# Side-chain replacements in a minibinder for a bacterial ubiquitin-like domain

A histidine on a strand of the target, a bacterial ubiquitin-like domain-containing protein, lay against both helices of a 71-residue minibinder. Valines and prolines gave the surrounding site much of its nonpolar surface, while lysines supplied positive charge. All structures and outcomes described here were computed rather than measured.

Target sequence: MRVVSVEIEDVTGAKRQRADIPDDIPLKRVLTALVTKMKLPAVSPSGSPLNYQLHHKASGRSLSESDTLSNAGIRDGAVLKIHPVVVAG

Starting binder sequence: NRKVTRAEYREKQDDIADIYKVFVRDIRAEARRTGTMSKAEVQDKIDAAFEIYLYMLFLLRTAFEEQHAGD

Backbone model:
Amino acid sequence: MRVVSVEIEDVTGAKRQRADIPDDIPLKRVLTALVTKMKLPAVSPSGSPLNYQLHHKASGRSLSESDTLSNAGIRDGAVLKIHPVVVAG
Amino acid sequence: NRKVTRAEYREKQDDIADIYKVFVRDIRAEARRTGTMSKAEVQDKIDAAFEIYLYMLFLLRTAFEEQHAGD
Repeated sequence: MRVVSVEIEDVTGAKRQRADIPDDIPLKRVLTALVTKMKLPAVSPSGSPLNYQLHHKASGRSLSESDTLSNAGIRDGAVLKIHPVVVAG
Repeated sequence: NRKVTRAEYREKQDDIADIYKVFVRDIRAEARRTGTMSKAEVQDKIDAAFEIYLYMLFLLRTAFEEQHAGD
């Protein structure tokens, strides 16, 4: 298991979290942990459920939750933005 | 505890817009790839993505205004 060191920031830039993430686990598992650690809302103000996704600004790519950091080509020192998406339930 | 500058605020707005554009691009790419999505389904997904875009802009504005309260 290799660990990739990344910086996670929310869409506002107010919450920034350094994380050491195994590069071979699905991002769904990574996102679950990050949402808890960063205390991100699970519902919108309107009550709609929220999920989250990671965006790699340097490449302009949003990462699939079924991917891994290894498959997505994310290397040490990357900055990833964590942002809400709509959940179908 | 550094305040977000107006230049950084505008950069974050652009980032949020870019995230929205990727949402739409990916929705349309999936529709082309599968051939199984109706026009109504595509539009519903785009509308949902736009709601998330507006929510991200709301979060950004709220954070910026809180940091600059009392200016």

Each mutant was built on the working design, the best binder up to that point, and compared with it.

## 1. p.Tyr55Leu/p.Ala63Asn

On the binder's second helix, Tyr55 rested against target Pro45, Leu50 and Pro84, and Ala63 against target Thr12. Predicted binding strength was lower for this mutant than for the starting design. No reliable binding geometry emerged. Leucine may have covered the prolines less well than an aromatic ring, although the asparagine could also have contributed.

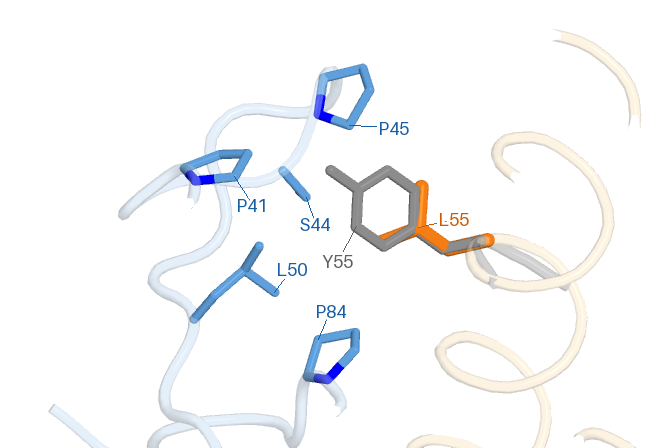
The p.Tyr55Leu replacement is overlaid on the earlier pose, with the old side chain gray, the new one orange, and target residues including Pro45, Leu50 and Pro84 blue. Here and below, any dashes link polar atoms that lie close in one sampled model; the discussion ignores those that don't recur across predictions.

## 2. p.Asp15Gln/p.Ala48Phe

Asp15, on the binder's first helix, formed salt bridges with target Lys57 and Lys81, while Ala48, on the second, touched target Val86. These replacements yielded a looser predicted binder, which could not be placed with confidence. Either the loss of negative charge or crowding by phenylalanine might have been responsible.

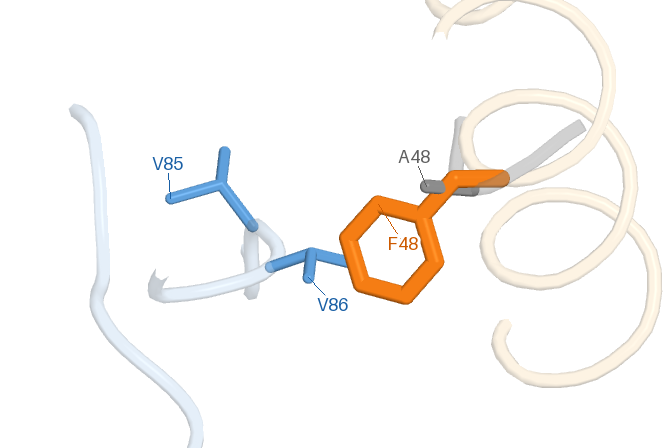
The p.Ala48Phe replacement is overlaid on the earlier pose beside target Val85 and Val86.

## 3. p.Tyr55Glu

Glutamate replaced the binder ring that covered target Pro45, Leu50 and Pro84. This was likely a setback for binding, and the modelled placement was uncertain. The single replacement suggested that this nonpolar patch suited a broad ring better than a carboxylate, which is costly to remove from water.

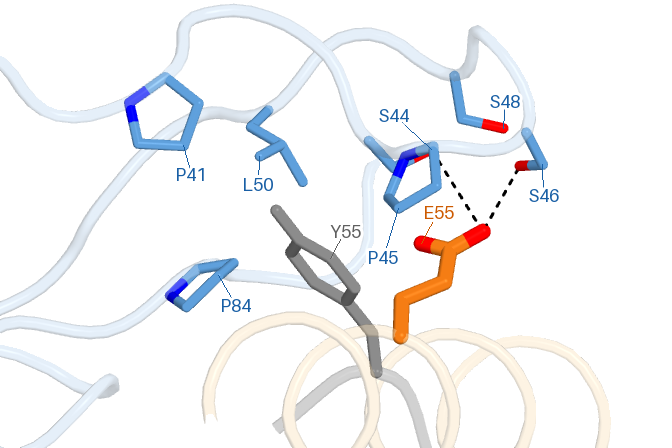
The p.Tyr55Glu replacement is shown with target Pro45, Leu50, Pro84 and their neighbours.

## 4. p.Phe23Met/p.Asp44Arg

Phe23, on the binder's first helix, lay against target His83 and Val85, whereas Asp44, on the second, had no lasting target contact. Under these replacements, predicted affinity moved upward, and both entered the working design. Met23 only grazed target Val85, and Arg44 found no steady partner, so the contacts did not explain the gain.

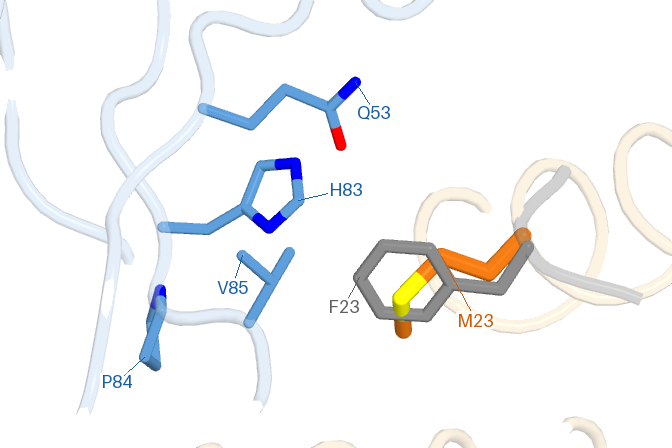
The p.Phe23Met replacement is shown with target Gln53, His83, Pro84 and Val85.

## 5. p.Asp15Trp

A large, neutral ring replaced the binder aspartate that paired with target Lys57 and Lys81. The mutant was expected to bind less tightly. Trp15 lay against target Val11, His55, Lys81 and His83, but the binder shifted, and its Glu11 also lost a salt bridge to target Lys57. The added packing apparently could not compensate for the lost charge pairs.

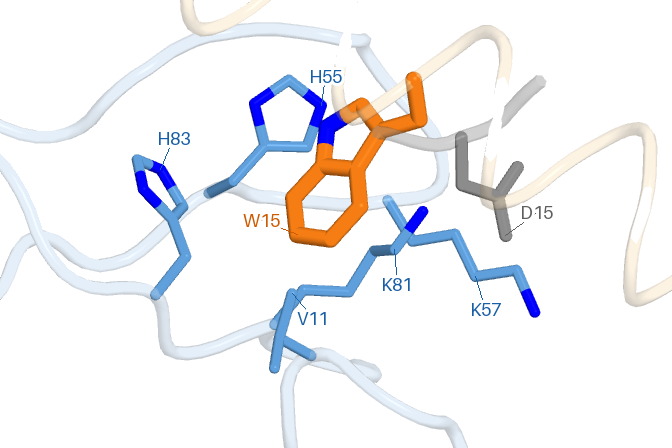
The p.Asp15Trp replacement is shown with target Val11, His55, Lys57, Lys81 and His83.

## 6. p.Arg2Lys/p.Lys12Arg

Arg2, in the binder's opening loop, sat near the like-charged target Arg16. Lys12, on the first helix, paired with target Glu9, touched Thr12 and lay near Lys81. Bearing both replacements, the binder had unchanged predicted strength, and neither was kept. Lys2 made no steady contact, while Arg12 retained the salt bridge and reached target Gly13 but approached Arg16. One repulsion may simply have replaced another.

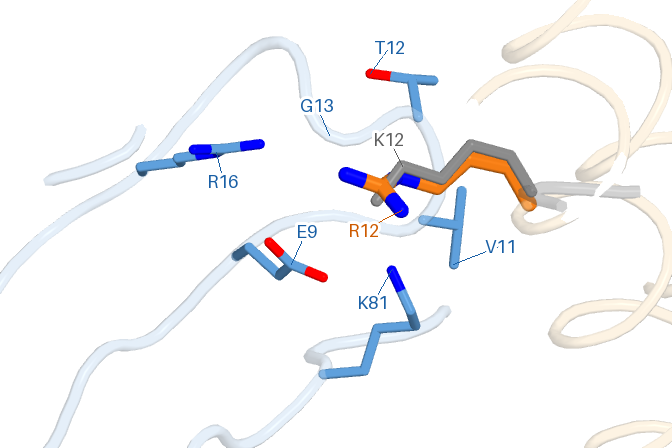
The p.Lys12Arg replacement is shown with target Glu9, Thr12, Gly13, Arg16 and Lys81.

## 7. p.Arg2Val/p.Asp15Thr

This mutant removed the binder's positive charge near target Arg16 and its negative charge beside target Lys57 and Lys81. Computed binding strength was lower than for the working design. Val2 had no steady partner. Thr15 touched both lysines and hydrogen-bonded to target Lys57, probably a poor substitute for salt bridges, although its effect was not isolated.

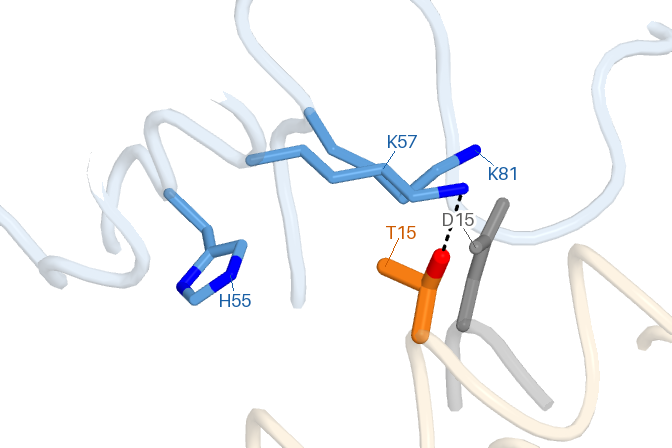
The p.Asp15Thr replacement is shown with target His55, Lys57 and Lys81.

## 8. p.Glu11Lys/p.Leu60Tyr

Glu11, on the binder's first helix, paired with target Lys57, and Leu60, on the second, touched target Thr12. The replacements yielded a far looser predicted binder with no dependable placement. Charge reversal could have repelled the target lysine, and tyrosine could have crowded the threonine's loop.

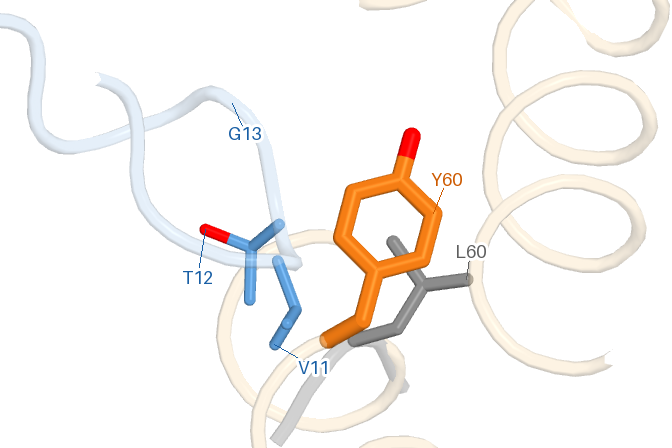
The p.Leu60Tyr replacement is overlaid on the earlier pose beside target Val11, Thr12 and Gly13.

## 9. p.Lys12Arg

Binder Lys12, which contacted target Glu9 and Thr12, was now replaced alone. The change was likely a wash and was not kept. This time Arg12 hydrogen-bonded to the backbone of target Thr12 and lacked the bridge to Glu9, suggesting that this salt bridge was dispensable.

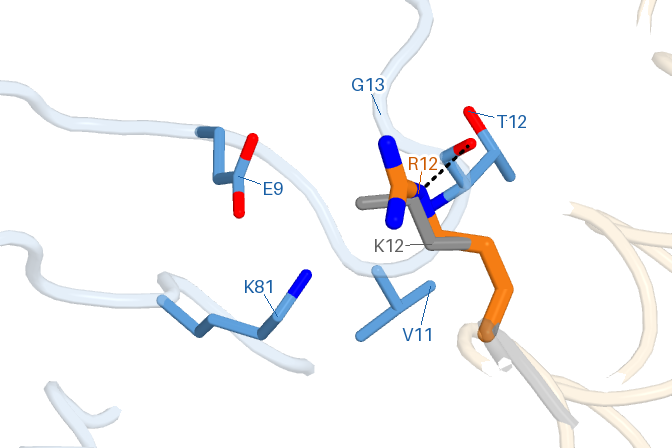
The p.Lys12Arg replacement is shown with target Glu9, Val11, Thr12, Gly13 and Lys81.

## 10. p.Ile16Lys

Ile16, on the binder's first helix, made a hydrophobic contact with target Val11. Under this replacement, predicted affinity moved sharply downward, and the complex had no well-defined arrangement. Lysine probably brought a charge into a nonpolar contact that offered nothing in exchange for its surrounding water.

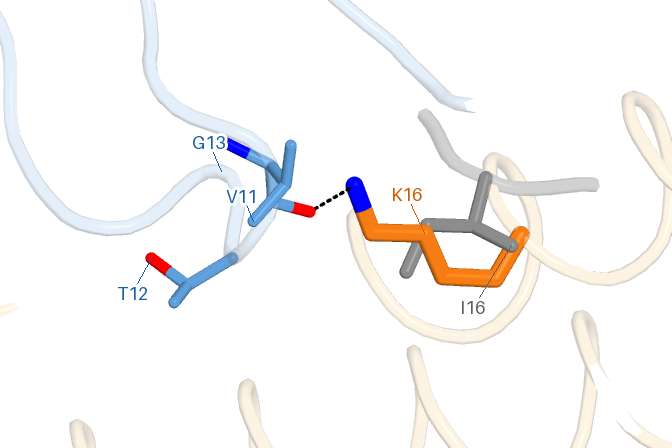
The p.Ile16Lys replacement is shown with target Val11, Thr12 and Gly13.

## 11. p.Ile52Ser

Ile52, on the binder's second helix, pressed against target Pro84, Val85 and Val86. With serine there, the binder was expected to bind far more tightly, and it became the working design.

Ser52 hydrogen-bonded to the backbone of target Val86. Nearby, binder Ala48 reached target Ala88, and binder Glu51 gained a hydrogen bond to target Ser48 and contact with Val86. The smaller side chain probably let the helix settle against the strand. Even a run of hydrophobic residues has polar backbone groups, which a hydroxyl can satisfy and isoleucine's side chain cannot.

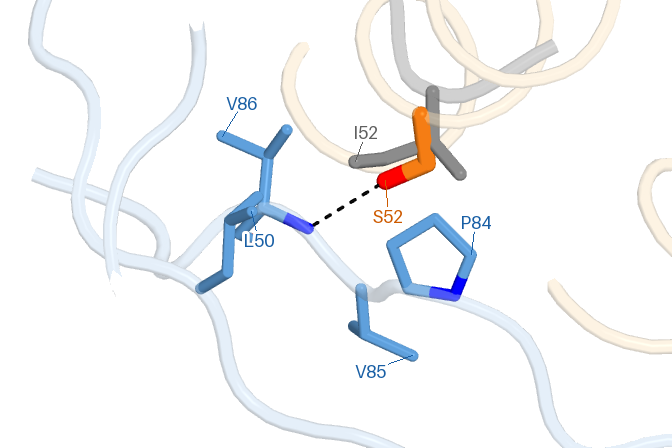
The p.Ile52Ser replacement is shown with target Leu50, Pro84, Val85 and Val86.

## 12. p.Glu51Arg/p.Met56Arg

On the binder's second helix, Glu51 contacted target Ser48 and Val86, and Met56 nestled among target Val11, His83 and Pro84. Bearing two arginines, the binder was predicted to bind much less strongly.

Arg56 kept methionine's neighbours and hydrogen-bonded to target Gln53 and the Pro84 backbone, but Arg51 lacked the bond to target Ser48. The binder also shifted, separating its Glu11 from target Lys57. Accommodating the bulky, charged groups presumably cost more than the new bonds returned.

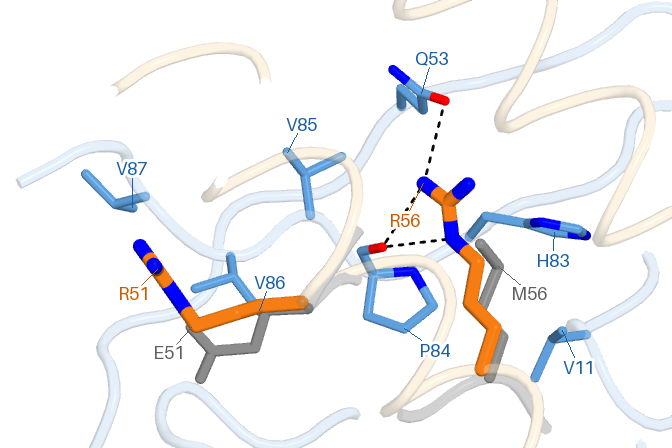
The p.Glu51Arg/p.Met56Arg replacements are shown with target Val11, Gln53, His83, Pro84 and Val86.

## 13. p.Ile19Val/p.Val22Ser

On the binder's first helix, Ile19 touched target His55 and His83, and Val22 also met His55. Predicted binding strength was far lower than for the working design. Val19 still reached both histidines, but Ser22 only skimmed the target, and binder Asp15 lost its packing against target Lys81. Thinner nonpolar cover over the histidines was a plausible cause, though neither replacement was tested alone.

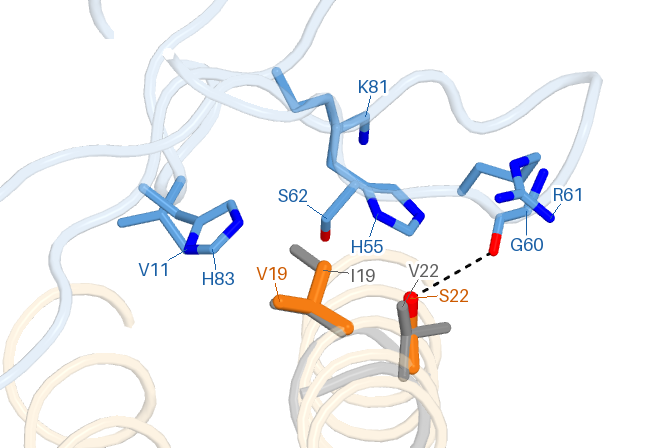
The p.Ile19Val/p.Val22Ser replacements are shown with target His55, Ser62, Lys81, His83 and their neighbours.

## 14. p.Asp15Lys/p.Ala63Gly

Binder Asp15 bridged target Lys57 and Lys81, and binder Ala63 touched target Thr12. Replacing them yielded a much looser predicted binder. Lys15 scarcely reached target Lys81, Gly63 had no steady contact, and binder Glu11 lost its salt bridge. Repulsion among the lysines fitted the earlier losses at position 15, although glycine may also have destabilized the helix.

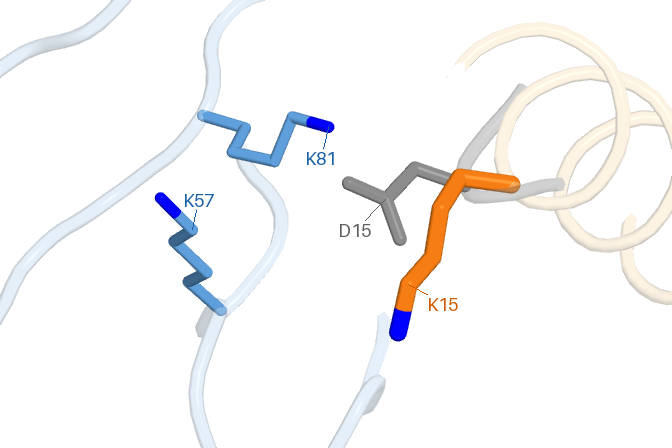
The p.Asp15Lys replacement is shown with target Lys57 and Lys81.

## 15. p.Lys12Gln/p.Phe58Tyr

Binder Lys12 touched target Thr12 near the like-charged Lys81, while Phe58, on the second helix, brushed target Pro45. The pair was likely a wash and was set aside. Tyr58 remained peripheral. Gln12 hydrogen-bonded to target Lys81, but binder Asp15 lost its bridge to that lysine and approached target Glu9, so gains and losses may have cancelled.

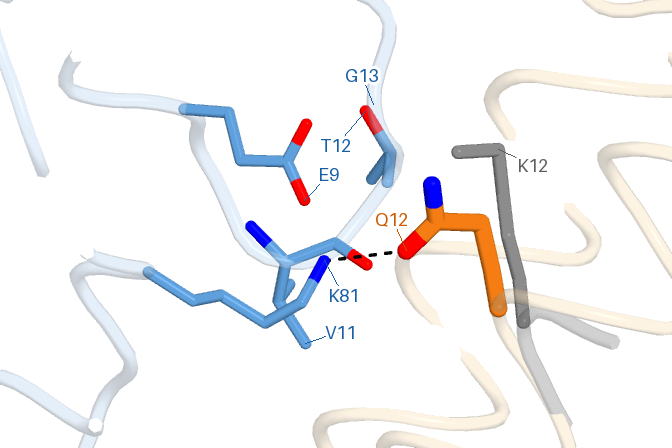
The p.Lys12Gln replacement is shown with target Glu9, Thr12 and Lys81.

## 16. p.Asn1Gln

Asn1, at the tip of the binder's opening loop, had no persistent target contact. Under this replacement, computed affinity did not move, and asparagine stayed. Gln1 was equally unengaged, so its extra length probably mattered little.

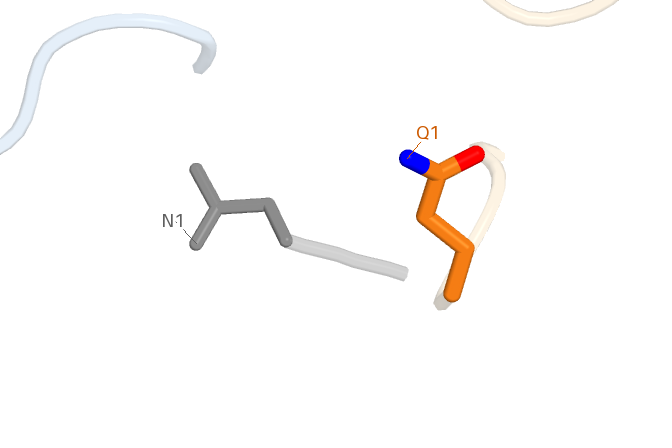
The p.Asn1Gln replacement is shown with the old binder overlaid on the new pose.

## 17. p.Lys12Tyr/p.Ala63Val

Binder Lys12 and Ala63 met target Thr12 from different helices. With both replaced, the binder was expected to bind more tightly, and it became the working design.

Tyr12 lay across target Thr12 and Gly13 and hydrogen-bonded to Arg16, while Val63 kept the threonine contact. Binder Asn1 now touched target Ala14, and binder Arg2 hydrogen-bonded to the backbones of target Gly13 and Ala14. Fuller coverage of this loop and less repulsion near target Lys81 probably helped, though neither replacement could be credited alone.

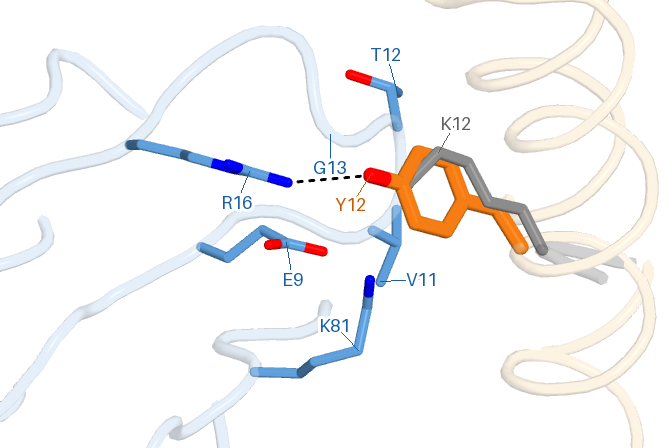
The p.Lys12Tyr replacement is shown with target Thr12, Gly13, Arg16 and Lys81.

## 18. p.Asn1Glu

Binder Asn1 now rested on target Ala14. Bearing glutamate instead, the binder was modelled to bind with unchanged strength, and the replacement was dropped. Glu1 made the same contact, which apparently did not depend on charge.

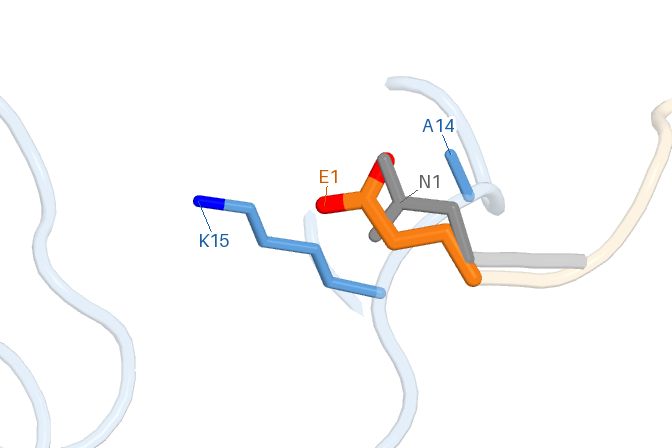
The p.Asn1Glu replacement is shown with target Ala14 and Lys15.

## 19. p.Val22Ala/p.Val63Ala

Binder Val22 lightly touched target His55, Gly60 and Ser62, and binder Val63 lay against target Thr12. Predicted binding strength was lower than for the working design, so both valines stayed. The alanines kept the same partners, leaving no clear explanation in the contacts. A smaller nonpolar surface at either position may have mattered.

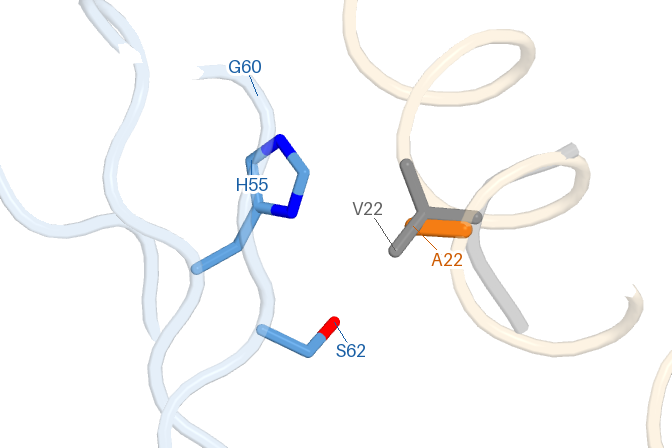
The p.Val22Ala replacement is shown with target His55, Gly60 and Ser62.

## The resulting design and the target's preferences

The best design overall was mutant 17, which carried p.Lys12Tyr/p.Phe23Met/p.Asp44Arg/p.Ile52Ser/p.Ala63Val. It was predicted to bind far more strongly than the starting design, through a confidently modelled interface.

Final binder sequence: NRKVTRAEYREYQDDIADIYKVMVRDIRAEARRTGTMSKAEVQRKIDAAFESYLYMLFLLRTVFEEQHAGD

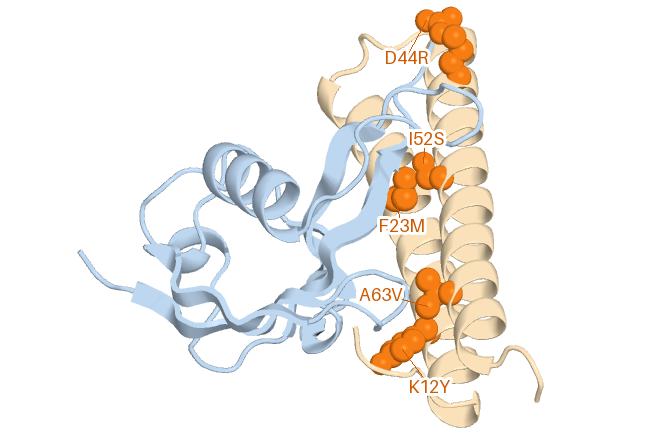
The final complex is shown with the target pale blue, the binder pale orange, and side chains that differ from the start as orange spheres.

The predictions favored a nonpolar centre, with binder Ile16, Ile19 and Met56 covering target Val11, His55 and His83, and the ring of binder Tyr55 on target Pro45, Leu50 and Pro84. Beside it, they favored acidic binder residues at positions 11 and 15, facing the target lysines. Every mutant that replaced binder Asp15 fared worse.

The clearest single gain came from a small hydroxyl side chain at binder position 52, facing the backbone of target Val86. Binder Tyr12 and Val63 were favored as a pair, as were Met23 and Arg44, while position 1 was indifferent to the replacements tried.

The predictions argued against lysine at binder position 16 and glutamate at 55. On the less direct evidence of paired replacements, they also argued against positive charge at 11, 15, 51 and 56, and against trimming the nonpolar side chains at 19, 22 and 63.